Mutational analysis of a helical minibinder against a phasin domain-containing protein

A phenylalanine on a helical face of the target, a phasin domain-containing protein, meets both helices of a 93-residue minibinder. The surrounding site is rich in leucine and alanine, interspersed with tyrosines and polar or charged side chains.

Target sequence: MQLDYEPHAALYKYGFNSLLASASGYFDTLRQLRTLQLRTDKEMLAFVQHARDQVDAADTAGALLAVQQSFMLELFGRELAYLRELEKIAREATALTAAAIRSSQSPWQERMAQIAEGAAQFLSQGNGAGGDRQGDAAAADRHAQPTA

Starting binder sequence: ESKKFFSNFPLVFFLFFASRRVAEVLDAILLDRVEAIVAAAEQDDDDDDDDDDDRRRLRRALRATARALRRFRRRLRRLRRLLRRVMRRFRRA

A model of the two together, with the target as the first chain:
């Protein structure tokens, strides 16, 4: 039952916006992937044409073997670079997913606590929303010992 | 001599074609994440009073995506190492 429209709508809007931001990050990553694929295909077409020209210019068996060796070494390099770029894109996607996991852990709890705190302050003294809860040290919220 | 030319054909096939198919796995993982995000948002309306249950469903989907991405990255690193070994042997030959 929705007894309080404004807080429910704010919680829904916050959660929905978080999901949309995550989806936006994934579609940007997908765009990067397709851009890499298109660029690599264009580069590969040019590479193959150049190799065909070198084969056509080779007039001895030794020259042809040299063209093959140069082609294979360059092809290895191009494939390693492509796989490296693909890993970078996958690494960025992993980081976006990890950030989304972190965001999903506390946004509802933190938002609900802020709403409850604001209501309590309004009923007693009306101190307004503030940054007065600066006492939540990171993971050390109960490690009173100094870090080394 | 013609044996040397043709012994490289499986390697050429792999370098031109098979390695490119690896990107399709990443594409599928990214699509699965979008589907999981939509499914999590769609389920929010079924059980309005349980924020913990909605949060758990979203986190499960995100963790499954993260696991798939980590597996893909491991396979990709193994493929790069294999390709470097093959290149070194080719260079010495």
């Amino acid at each position: 039952m929705q007894l309080d429209y404004e807080p429910h709508a704010a919680l829904y809007k916050y959660g929905f916006n978080s999901l949309l931001a995550s989806a936006s990050g994934y579609f940007d990553t997908l765009r990067q992937l397709r851009t890499l694929q298109l660029r690599t295909d264009k580069e590969m077409l040019a590479f193959v044409q150049h190799a065909r020209d070198q084969v056509d210019a080779a007039d001895t068996a030794g020259a042809l073997l040299a063209v093959q060796q140069s082609f294979m070494l360059e092809l290895f390099g191009r494939e390693l670079a492509y796989l490296r770029e693909l890993e970078k894109i996958a690494r960025e996607a992993t980081a976006l997913t990890a950030a989304a996991i972190r965001s999903s852990q506390s946004p509802w709890q933190e938002r609900m606590a802020q709403i409850a705190e604001g209501a309590a302050q309004f009923l007693s003294q009306g101190n307004g929303a503030g940054g007065d809860r600066q006492g939540d040290a990171a993971a050390a919220d109960r490690h009173a010992q100094p870090t080394a | 001599e013609s044996k040397k030319f043709f012994s490289n054909f499986p390697l050429v096939f792999f370098l031109f074609f098979a390695s490119r198919r690896v990107a399709e796995v990443l594409d599928a993982i990214l699509l699965d994440r979008v589907e999981a995000i939509v499914a999590a948002a769609e389920q929010d309306d079924d059980d309005d009073d349980d924020d913990d249950d909605d949060r758990r469903r979203l986190r499960r989907a995100l963790r499954a995506t993260a696991r798939a991405l980590r597996r893909f990255r491991r396979r990709l690193r193994r493929l790069r190492r294999l390709l470097r070994r093959v290149m070194r042997r080719f260079r010495r030959a």

All structures and binding effects are computed estimates that have not been tested experimentally. Each mutant is compared with the parent, the best design up to that point. Mutations are in the binder, and target residues are identified as such.

The L58F/F90N mutant is strongly disfavored by the calculation. In the parent, L58 touches target S104, while F90, near the end of helix 2, covers target Q69, M72, L73 and F76. The mutant yields no reliable complex. A polar amide probably suits that largely hydrophobic patch poorly, although L58F may contribute.

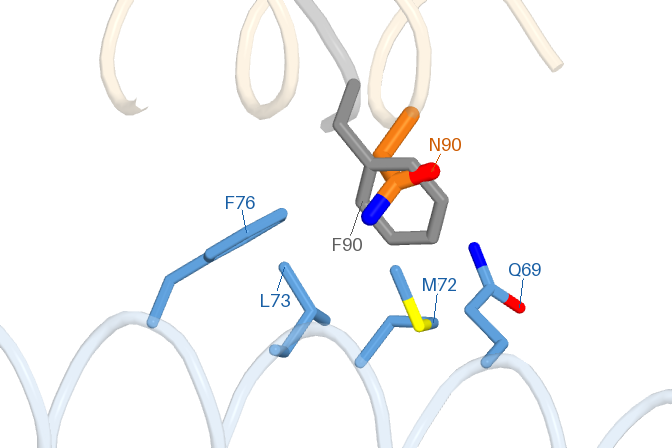
F90N beside target Q69, M72, L73 and F76, with the old side chain gray, the new one orange and target residues blue. The close-ups each come from a single predicted structure, whose polar contacts are dashed; a bond that most other predictions lack is treated as absent in the text.

With L62K and M87Y, predicted affinity is much lower. L62 originally rests against target T97, A100 and I101, and M87 against target F76 and L80. The mutant cannot be placed with confidence, perhaps because lysine buries a charge or tyrosine crowds its neighbors.

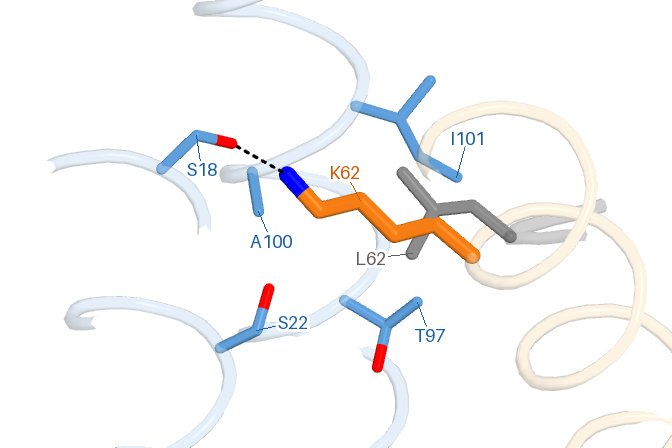
L62K with target T97, A100 and I101.

The L26V/L76Y mutant is far inferior by the score. The two leucines converge on target L86 from separate helices, with L26 also reaching target L33 and A90. No dependable binding mode remains, suggesting that shortening one while enlarging the other spoils their fit.

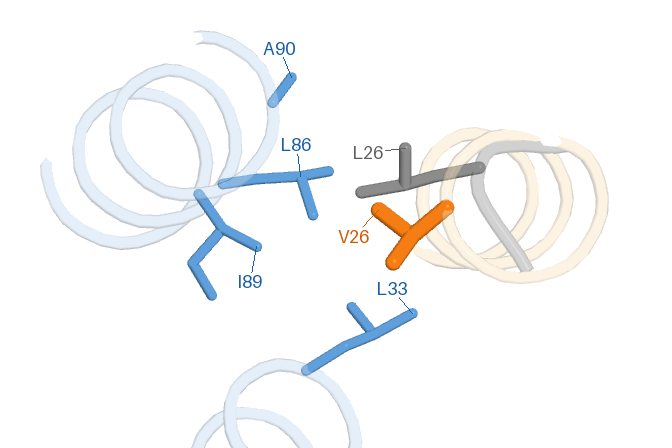
L26V overlaid on the parent's pose, near target L33, L86, I89 and A90.

Together, D27E and M87A are expected to enhance affinity. E27 keeps the salt bridge to target R34 and, being one methylene longer, also lies against target L30. A87 retains target F76 but gives up target L80, so a long side chain appears dispensable there. Their separate effects are unresolved, and both are carried forward.

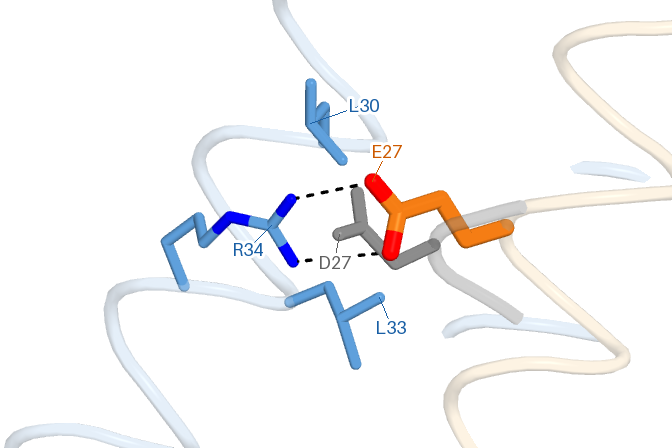
D27E with target L30, L33 and R34.

The R20V/I37F pair is computed to be highly unfavorable. In the parent, R20 forms a salt bridge with target D41, and I37 grazes target L19 and S22. The mutant's placement is uncertain, which could reflect the missing charge, the bulkier ring or both.

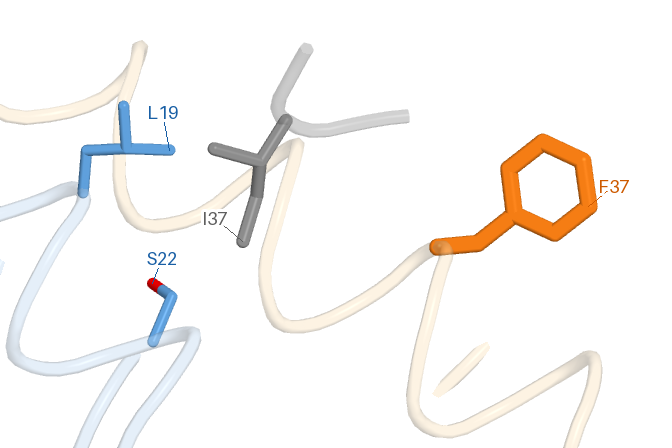
I37F overlaid on the parent's pose, near target L19 and S22.

Predicted affinity is far lower for V12S with A23L. V12 normally contacts target M72 and L75, while A23 lies just within reach of target L33, Q37, Y82 and L86. No credible complex emerges. Serine may weaken the hydrophobic contact, and leucine may need more room than position 23 offers.

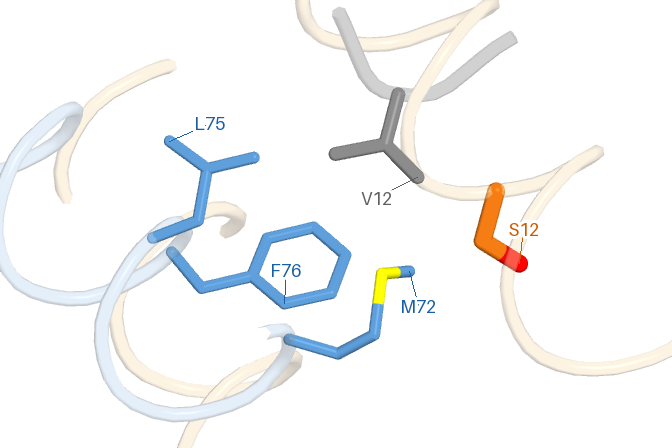
V12S overlaid on the parent's pose, near target M72, L75 and F76.

The V34F/L76V mutant is favored by the calculation. Whereas V34 meets only target Y26, F34 spreads over target S22, A23 and Y26, plausibly filling space above the two small side chains. V76 exchanges target L86 for L83 and stays against target E87. Elsewhere, binder R91 gains target L73, and R33 loses its hydrogen bond to target T97. Both mutations enter the parent.

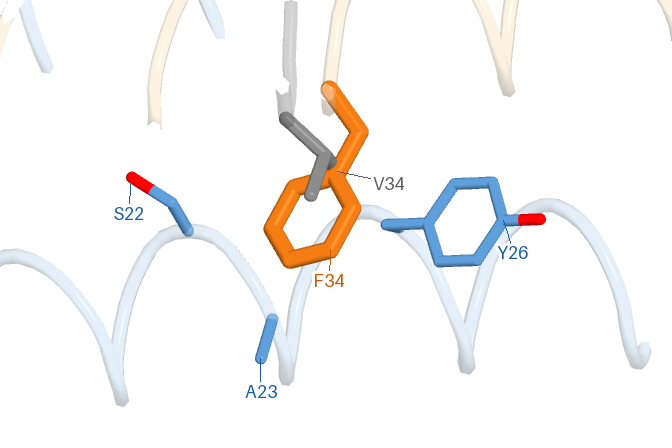
V34F with target S22, A23 and Y26.

Combining the reversion F34V with R73W is expected to reduce affinity sharply. Valine retreats to target Y26 alone. W73 still touches target A90 and R91 and removes a like-charge pairing with the latter, but forfeits the salt bridge to target E87. Either loss could account for the result.

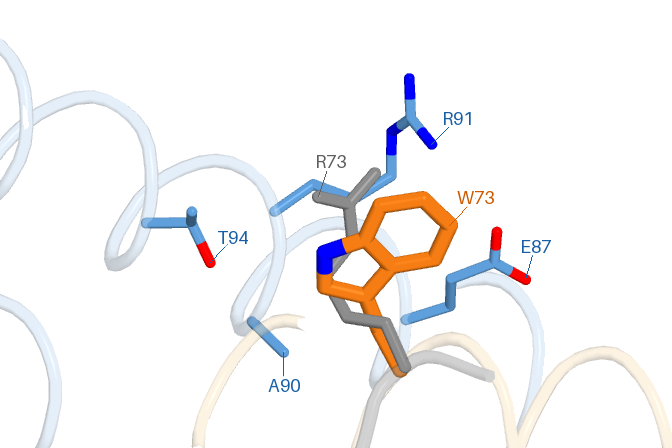
R73W with target E87, A90, R91 and T94.

The S7K/R20Q/R59Q mutant leaves predicted affinity about unchanged and is not retained. Position 7 makes no persistent contact in either form. R20, paired with target E79 in this parent, becomes a glutamine that brushes target Q37. Q59 replaces packing against target S104 and Q105 with a hydrogen bond to the serine. Neither arginine appears essential.

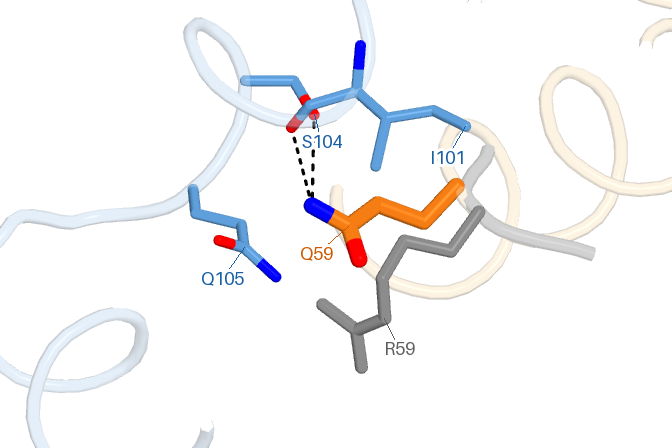
R59Q with target I101, S104 and Q105.

The calculation strongly disfavors A23L with R73K. A23 now sits against target Y82 and L86, and R73 bridges to target E87, but the mutant has no well-defined pose. Since both A23L mutants behave this way, crowding is plausible, although lysine may also substitute imperfectly for arginine despite keeping the charge.

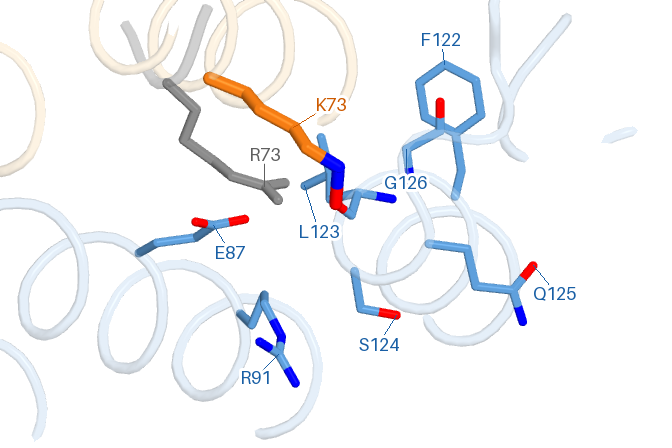
R73K with target residues including E87 and R91.

By the score, F6N/L69G is markedly inferior. F6 has no lasting target contact, whereas L69 rests on target A93. The mutant is not reliably docked. Glycine, which removes the side chain and tends to destabilize helices, is the likelier cause, though it is not tested alone.

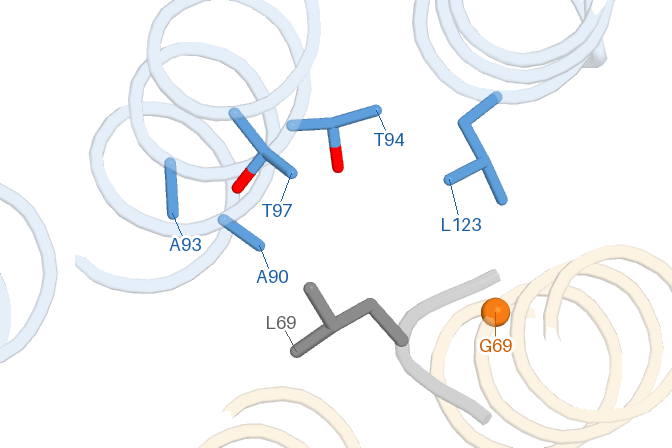
L69G with target A90, A93, T94 and T97.

The N8Y/S19T pair is computed to be roughly neutral, and the parent stands. Y8 adds a contact with target Q68. T19 preserves serine's hydrogen bond to target E79 and its contacts with target Y82 and L83, while also packing against the glutamate. These gains may be offset as F16 leaves target F71 and R59 leaves target S104.

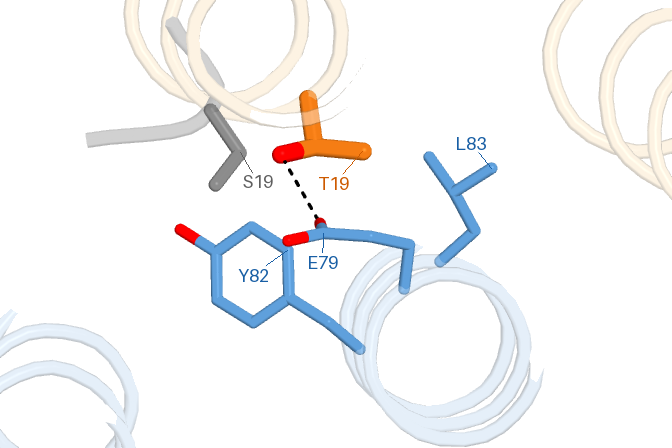
S19T with target E79, Y82 and L83.

For L11A with A66P, predicted affinity is lower. A11 loses leucine's contacts with target M72 and F76. P66 meets target T97 more fully than alanine does, but nearby L62 separates from target T97 and A100, consistent with proline distorting helix 2.

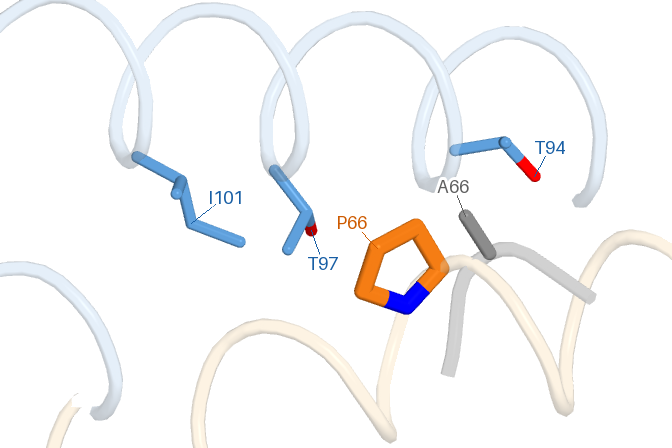
A66P with target T94, T97 and I101.

The L15E/I37F/F90L mutant is heavily disfavored by the calculation. In the parent, L15 contacts target L75 and F76, F90 covers target M72, L73 and F76, and I37 skims target S22. No trustworthy pose results. Adding a charge and removing a ring at the same hydrophobic patch may be costly, as may bulk at position 37.

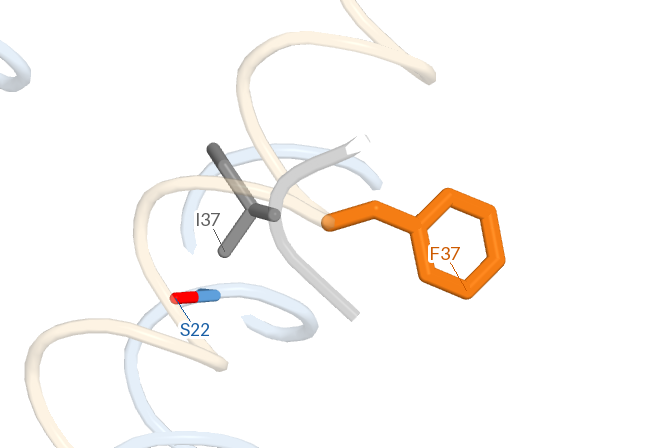
I37F overlaid on the parent's pose, near target S22.

The S19T/I37V/L83I mutant is superior by the score and becomes the parent. V37 settles against target S22, and I83 adds target F76 to its contact with target L80. T19 touches target E79, Y82 and L83 without the earlier hydrogen bond. Helix 1 contacts also shift: F5 gains target L65 and F9 gains target M72, while L11 releases target M72 and F76. Better packing is a plausible explanation, but no single mutation can be credited.

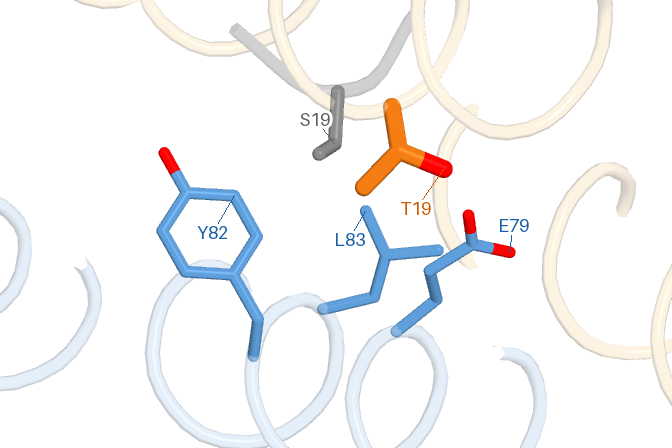
S19T beside target E79, Y82 and L83.

A large reduction in affinity is expected from F5Q with L69G. Q5 stays against target L65 and Q68 but lacks the backbone hydrogen bond to the latter, and G69 abandons target A93 and T94. Binder F9 also loses target M72. The similar outcomes of both L69G mutants strengthen the case for leucine here.

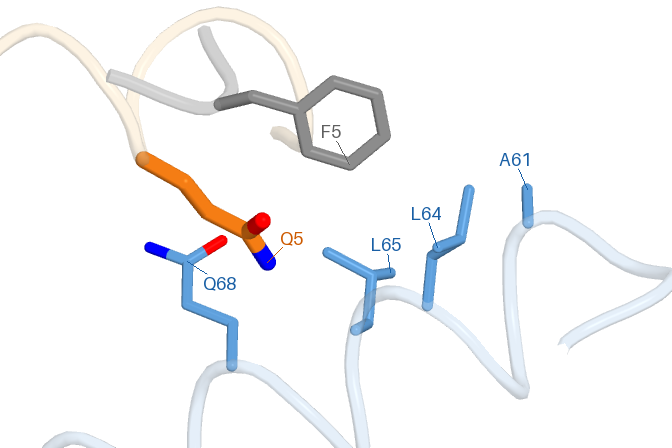
F5Q with target A61, L64, L65 and Q68.

The E27S/R59E mutant is comparable to the parent by the score and is not adopted. S27 hydrogen-bonds to target R34 in place of the salt bridge and no longer touches target L30. E59 trades packing against target I101 and Q105 for a hydrogen bond to the glutamine. These bonds, and a new one from E24 to target Q37, may compensate for the losses.

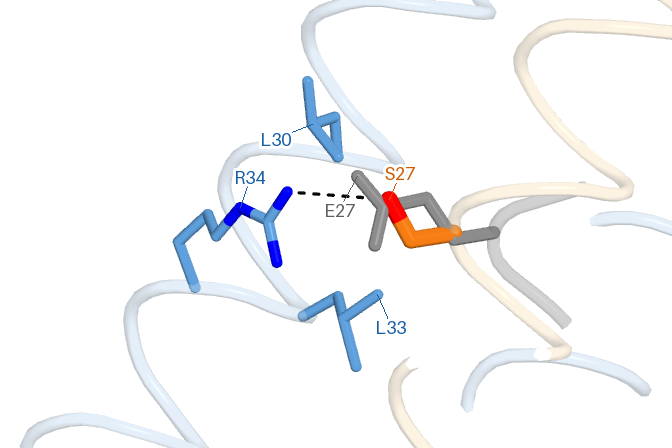
E27S with target L30, L33 and R34.

The best design overall carries S19T, D27E, V34F, I37V, L76V, L83I and M87A. Its predicted affinity is much higher than that of the starting binder, and its interface is modeled with confidence.

Final binder sequence: ESKKFFSNFPLVFFLFFATRRVAEVLEAILLDRFEAVVAAAEQDDDDDDDDDDDRRRLRRALRATARALRRFRRRVRRLRRLIRRVARRFRRA

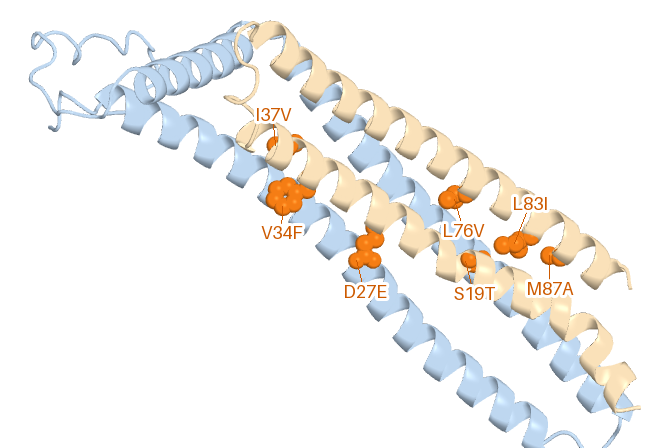
The final complex, with the target pale blue, the binder pale orange and side chains that differ from the start as orange spheres.

The predictions favor an extended hydrophobic face across both binder helices, although every positional preference is inferred from combined mutations. On helix 1, this means an aromatic ring at 34 over target S22, A23 and Y26, a compact valine at 37, leucine at 26 against target L86 and A90, and nonpolar side chains at 9 and 12 against target M72. On helix 2, leucines at 62 and 69 follow the target from A93 to I101, valine at 76 meets target L83, and I83, A87 and F90 gather around target F76.

Among polar contacts, the models favor an acid or hydrogen-bond acceptor at 27 facing target R34, and retain arginine at 73 facing target E87. Positions 7, 8, 20 and 59 appear more permissive. The predictions argue against polar or charged replacements at 12, 15, 62 and 90, added bulk at 23, 37 and 76, and glycine or proline within the contacting stretch of helix 2.